Substitutions in a nanobody directed at acylphosphatase

The target was acylphosphatase from Lactobacillaceae.

Target sequence: MRAVTLQASGRVQGVGFRWATKVAADKCGVNGIVRNLMDGSVFIEAEGEDQRVQVFIDVIKQSPTDFGKVNKLIVNDVEPQNYHNFRITN

Starting nanobody, numbered sequentially along the chain: QVQLQESGGGLVQAGGSLRLSCTTSGRTSGIILVSWFRQAPGEEREFVGAILLKTGKLYYADSVKGRFTISRDNAKNTFYLQMNSLKTEDTAVYYCAALAVEVSGGTSYLEGYWGQGTQVTVSS

All structures and effects on binding described here were predicted by computation, and none was measured.

1. The first candidate carried Ser108Leu in the binder's CDR3. The serine lay against target Asp66 and Phe67 and hydrogen-bonded to the Asp66 backbone. The substitution was predicted to be very harmful and was discarded. The variant could not be placed reliably on the target; leucine, which is larger and has no hydroxyl, may have fitted poorly beside this loop.

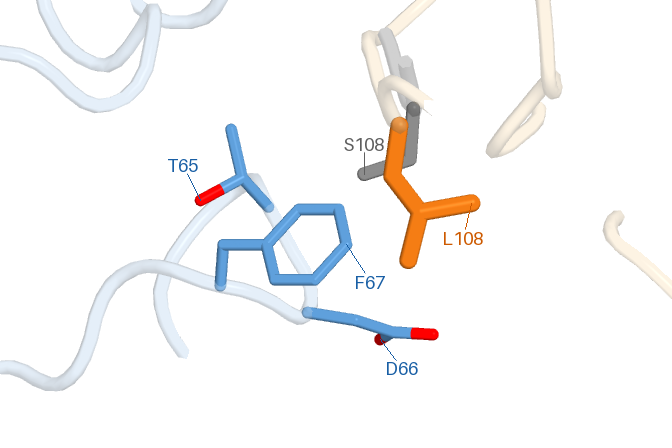
Ser108Leu beside target Thr65, Asp66 and Phe67, with the old side chain in gray, the new one in orange and target residues in blue. Here and below, any dashes link polar atoms that lie close in one sampled model; a bond that most other predictions lack is treated as absent in the text.

2. Ala98Trp and Tyr113Pro changed two CDR3 residues that only grazed target Lys27. Predicted binding was essentially unchanged, and the starting design was retained. Trp98 found no lasting contact, while Pro113 stayed at the margin of Lys27. Binder Gly112 gained a backbone hydrogen bond to Lys27 as Ser108 lost its bond to target Asp66, changes that may have offset each other.

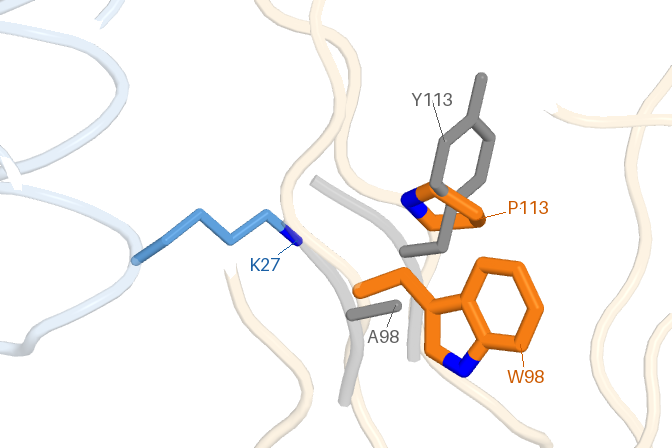
Tyr113Pro and Ala98Trp near target Lys27.

3. Ala97Ser added a hydroxyl to a CDR3 residue in slight contact with target Lys27. The result was a predicted gain, and this candidate became the best design so far. Ser97 touched Lys27 just as lightly, so the contacts did not explain the gain, although a small polar group may suit the surroundings of a lysine.

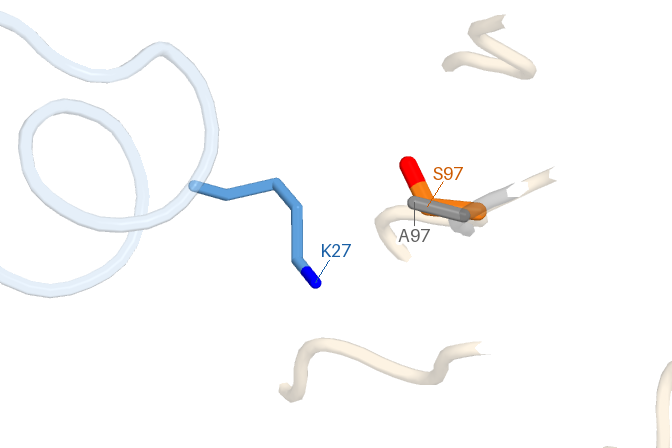
Ala97Ser near target Lys27.

4. Tyr59Ser replaced a CDR2 tyrosine that rested on Gln54, Val55 and Asp58 of a target helix and hydrogen-bonded to Asp58. Predicted binding was sharply reduced, and the tyrosine stayed. No dependable complex emerged. Serine was probably too short either to cover the helix as the ring had or to bring its hydroxyl to the carboxylate.

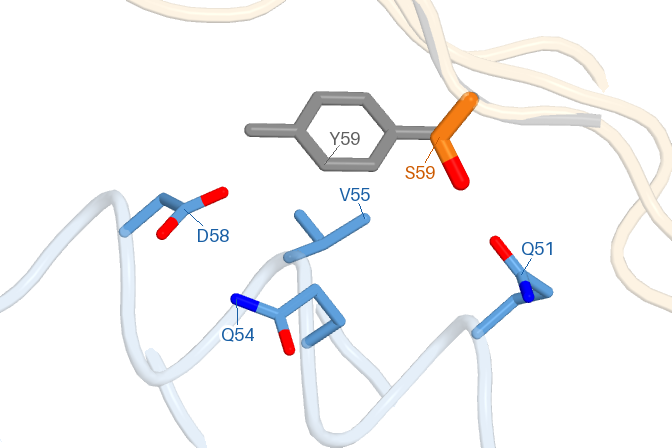
Tyr59Ser, superimposed on the earlier design's pose, with target Gln51, Gln54, Val55 and Asp58.

5. Leu99His was combined with Ser108Arg in CDR3. Leu99 sat against target Ala24 and Lys27, while Ser108 met Phe67 and bonded to the Asp66 backbone. The pair brought a large predicted loss and was dropped. The binding arrangement was uncertain. A polar ring may have suited the nonpolar contact poorly, or arginine may have crowded the loop, but the two effects could not be separated.

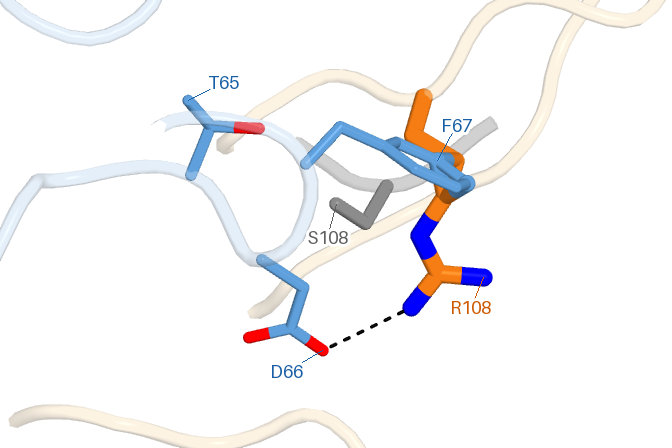
Ser108Arg beside target Thr65, Asp66 and Phe67.

6. Thr55Ile in CDR2 accompanied Leu99Gly and Gly106Asn in CDR3. Thr55 and Gly106 brushed target Gln62 and Phe67, respectively, whereas Leu99 was seated on Ala24 and Lys27. Together the substitutions were predicted to be very harmful, and none was kept. The nanobody had no well-defined position on the target. Removal of the leucine side chain was a plausible cause, though the other changes may have contributed.

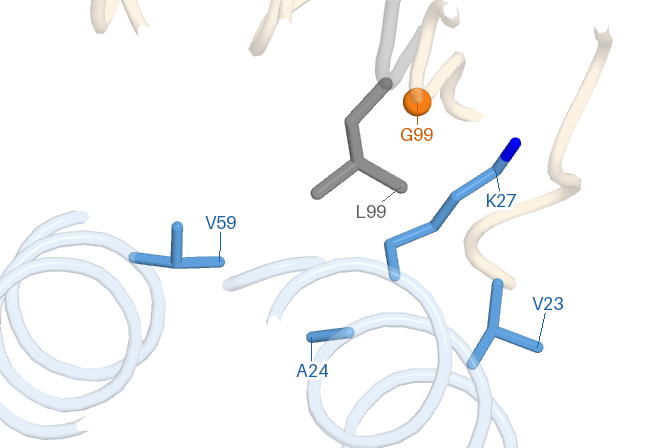
Leu99Gly with target Val23, Ala24, Lys27 and Val59.

7. This candidate carried Lys57Leu, Tyr109Phe and Leu110Met. Lys57 in CDR2 formed a salt bridge with target Asp58; in CDR3, Tyr109 skimmed Thr65 and Leu110 nestled against Ala20, Val23 and Pro64. Predicted binding was reduced, and the candidate was set aside. Leu57 hardly reached Asp58, Phe109 had no stable partner, and Met110 kept Val23 and Pro64 but lost Ala20. Binder Phe47 also left target Val55. Loss of the charge pair and less complete nonpolar packing were both possible reasons.

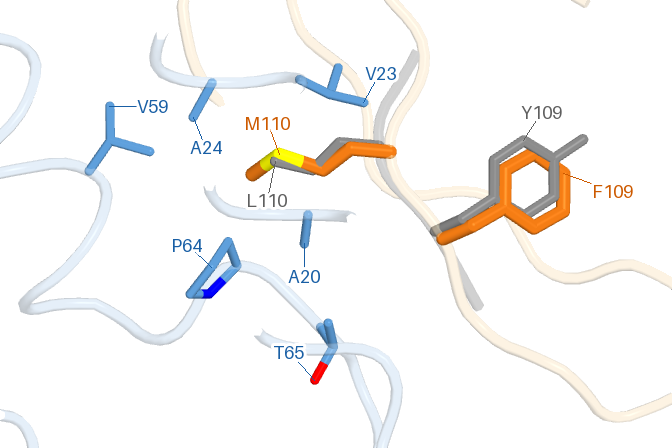
Leu110Met and Tyr109Phe with target Ala20, Val23, Pro64 and Thr65.

8. Tyr109Phe was next paired with Thr107Ile. Binder Thr107 lay at the edge of target Phe67, and Tyr109 at the edge of Thr65. The pair was predicted to be helpful and joined Ser97 in the best design so far. Both new residues made the same faint contacts as before, leaving the gain without a clear structural explanation. Binder Phe47 again lost target Val55, which suggested that neither this loss nor Tyr109Phe was the main difficulty in candidate 7.

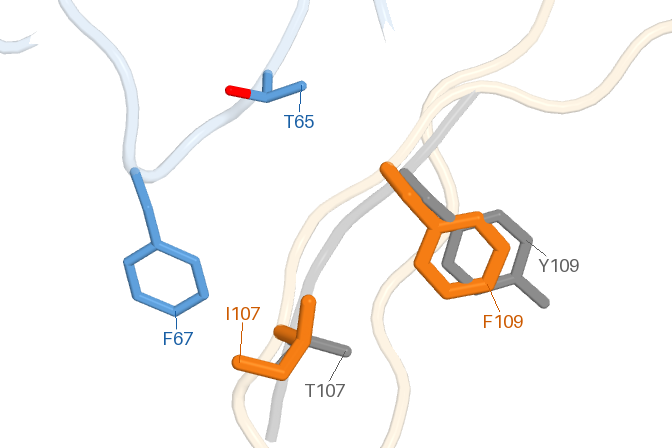
Thr107Ile and Tyr109Phe beside target Thr65 and Phe67.

9. Leu33Ile and Leu99Tyr altered two binder leucines, the first in CDR1 against target Val55 and the second against Ala24 and Lys27. A large predicted loss followed, so both leucines were retained. No trustworthy placement was obtained. Branching nearer the backbone at position 33, or a bulky ring at 99, could have disturbed the fit against the target helices.

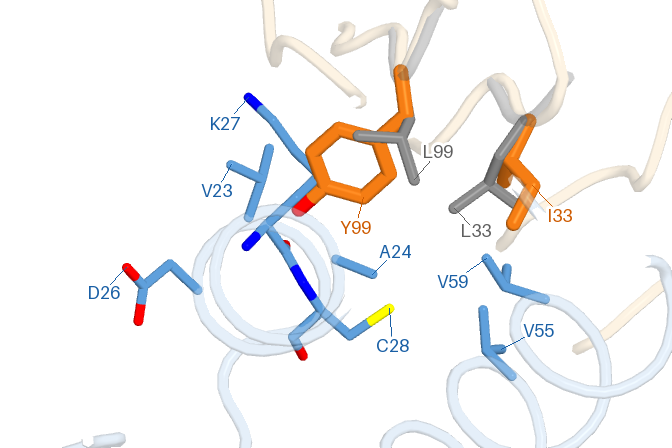
Leu99Tyr and Leu33Ile, superimposed on the earlier design's pose, with target residues including Val23, Ala24, Lys27 and Val55.

10. Gly112Arg put a long, positive side chain on a CDR3 glycine that lightly touched target Val23 and Lys27. It was predicted to be strongly harmful and was not adopted. The modelled complex was too uncertain to show contacts. Arginine may have lacked room, been repelled by Lys27, or disfavored a backbone shape that glycine allowed.

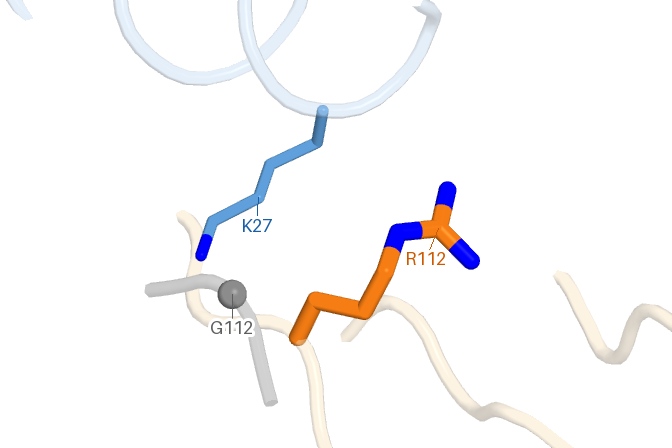
Gly112Arg near target Lys27.

11. Leu110Ile, Glu111Met and Gly112Ile changed consecutive CDR3 residues. Leu110 covered target Ala20, Val23 and Pro64; Glu111 just reached Val23, and Gly112 grazed Val23 and Lys27. Predicted binding was greatly reduced, and the best design so far stood. Ile110 lost Pro64 and Met111 made no persistent contact, although Ile112 pressed against Val23 and Lys27 and binder Ser35 gained a hydrogen bond to Lys27. Farther away, binder Arg45 lost its backbone hydrogen bond to target Arg52, Phe47 its contact with Gln51, and Leu52 its contact with Gln62. Reshaping CDR3 against one helix may have tilted the nanobody away from the other.

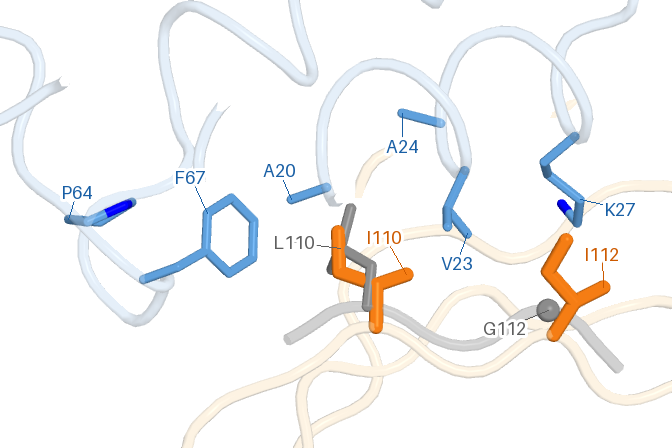
Leu110Ile and Gly112Ile with target Ala20, Val23, Lys27 and Pro64.

12. Lys54Thr, Leu99Ile and Tyr113Leu were introduced together. Lys54 in CDR2 lay along target Gln62, Leu99 met Ala24 and Lys27, and the Tyr113 backbone hydrogen-bonded to Lys27. The predicted loss was large, and the candidate was discarded. Ile99 and Leu113 preserved the old contacts, but Thr54 scarcely reached Gln62. Binder Ser97 and Ser108 also lost their packing against target Lys27 and Asp66, respectively. Several small losses of fit may have added up, with no single substitution identifiable as the cause.

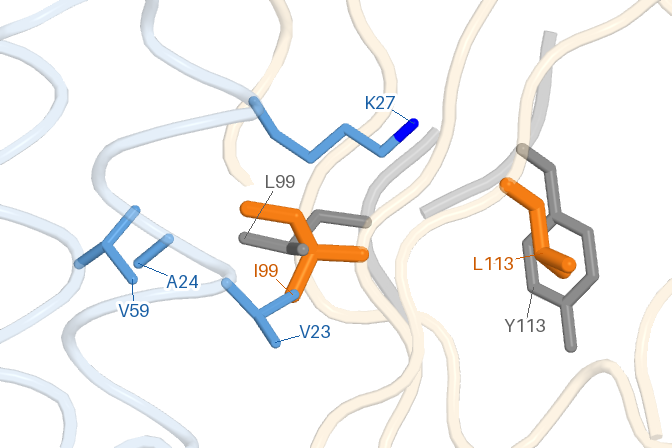
Leu99Ile and Tyr113Leu with target Val23, Ala24, Lys27 and Val59.

13. Val103Thr, Ser104Arg and Glu111Tyr all fell in CDR3. Val103 and Glu111 made glancing contact with target Asp66 and Val23, respectively, and Ser104 had no regular partner. Predicted binding was improved, and all three entered the best design so far. Thr103 and Arg104 made no sustained contact, and Tyr111 only brushed Val23. Binder Ser108 even lost its hydrogen bond to target Asp66, and Leu110 its contact with Pro64. The contacts therefore did not account for the gain.

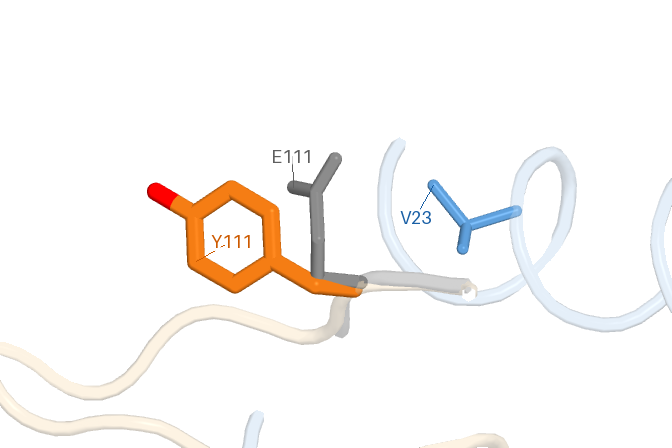
Glu111Tyr near target Val23.

14. Phe109Glu and Leu110Phe replaced a binder residue then largely free of the target and its neighbor, which rested on target Ala20, Val23 and Ala24. The combination was predicted to be very harmful and was abandoned. No convincing bound arrangement was found. The ring at 110 may have been too bulky for this patch, or the new charge at 109 may have unsettled CDR3.

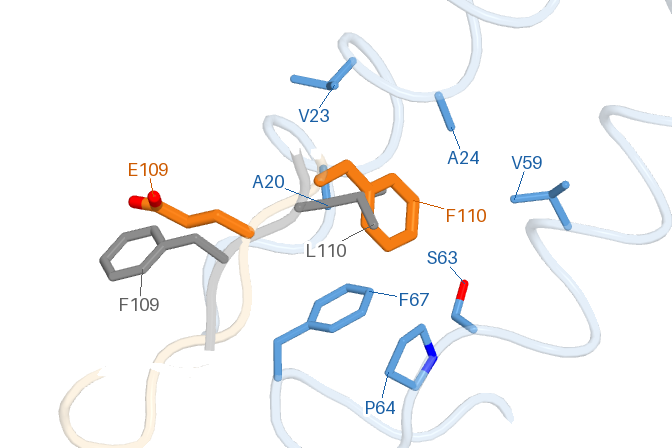
Leu110Phe and Phe109Glu with target residues including Ala20, Val23, Ala24 and Pro64.

15. Ser108Phe came with two reversions, Phe109Tyr and Tyr111Glu. Binder Ser108 lay against target Asp66, Phe109 had no consistent contact, and Tyr111 skimmed Val23. This candidate gave a large predicted loss and was not kept. Phe108 contacted both Asp66 and Phe67, while contacts at 109 and 111 were unaltered, so no missing interaction explained the result. Bulk at 108 may again have been unfavorable, but the reversions also undid parts of two earlier gains.

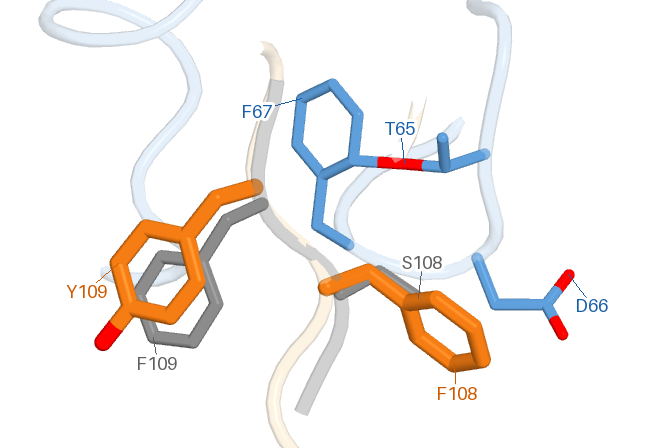
Ser108Phe and Phe109Tyr beside target Thr65, Asp66 and Phe67.

16. Leu99Tyr was tested alone, replacing the binder leucine that lay on target Ala24 and Lys27. Predicted binding was markedly reduced, and leucine remained. Yet Tyr99 contacted Val23, Ala24 and Lys27 and hydrogen-bonded to the backbone of target Pro64, and binder Thr103 gained a hydrogen bond to target Asp66. These added contacts did not explain the loss. Together with the histidine, glycine and isoleucine candidates, the result suggested a site matched to the size and shape of leucine.

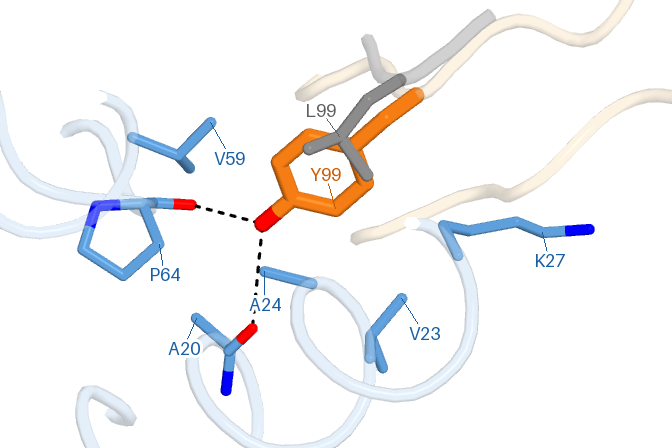
Leu99Tyr with target Val23, Ala24, Lys27 and Pro64.

Candidate 13 was the best design overall, carrying Ala97Ser, Val103Thr, Ser104Arg, Thr107Ile, Tyr109Phe and Glu111Tyr. Its predicted binding was greatly improved over the start, and its interface was modelled with moderate confidence.

Final sequence: QVQLQESGGGLVQAGGSLRLSCTTSGRTSGIILVSWFRQAPGEEREFVGAILLKTGKLYYADSVKGRFTISRDNAKNTFYLQMNSLKTEDTAVYYCSALAVETRGGISFLYGYWGQGTQVTVSS

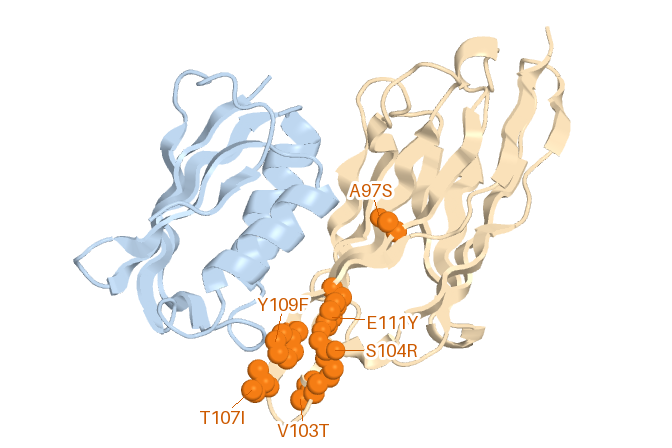
The whole final complex, with the target in pale blue, the binder in pale orange and side chains that differ from the start as orange spheres.

The predictions favored a binder that held two target helices at once. On the helix bearing Val55 and Asp58, they favored tyrosine at binder position 59, for both its ring and its hydrogen bond, and probably a positive residue at 57. Binder Leu33, Arg45, Phe47, Leu52 and Lys54 completed that face. On the helix running through Ala20, Val23, Ala24 and Lys27, they favored leucine at binder position 99 and probably at 110, which was never changed alone. Binder Ser97, Trp114 and the Tyr113 backbone surrounded target Lys27.

Small residues were preferred at binder positions 108 and 112: serine beside the target's Asp66 loop and glycine beside Lys27. The predictions argued against enlarging either, shortening Tyr59 or reshaping the central leucines, even when new contacts appeared. They favored keeping this core intact and varying the CDR3 positions at its rim, namely 97, 103, 104, 107, 109 and 111, among which only serine at 97 was predicted to help in a test of its own.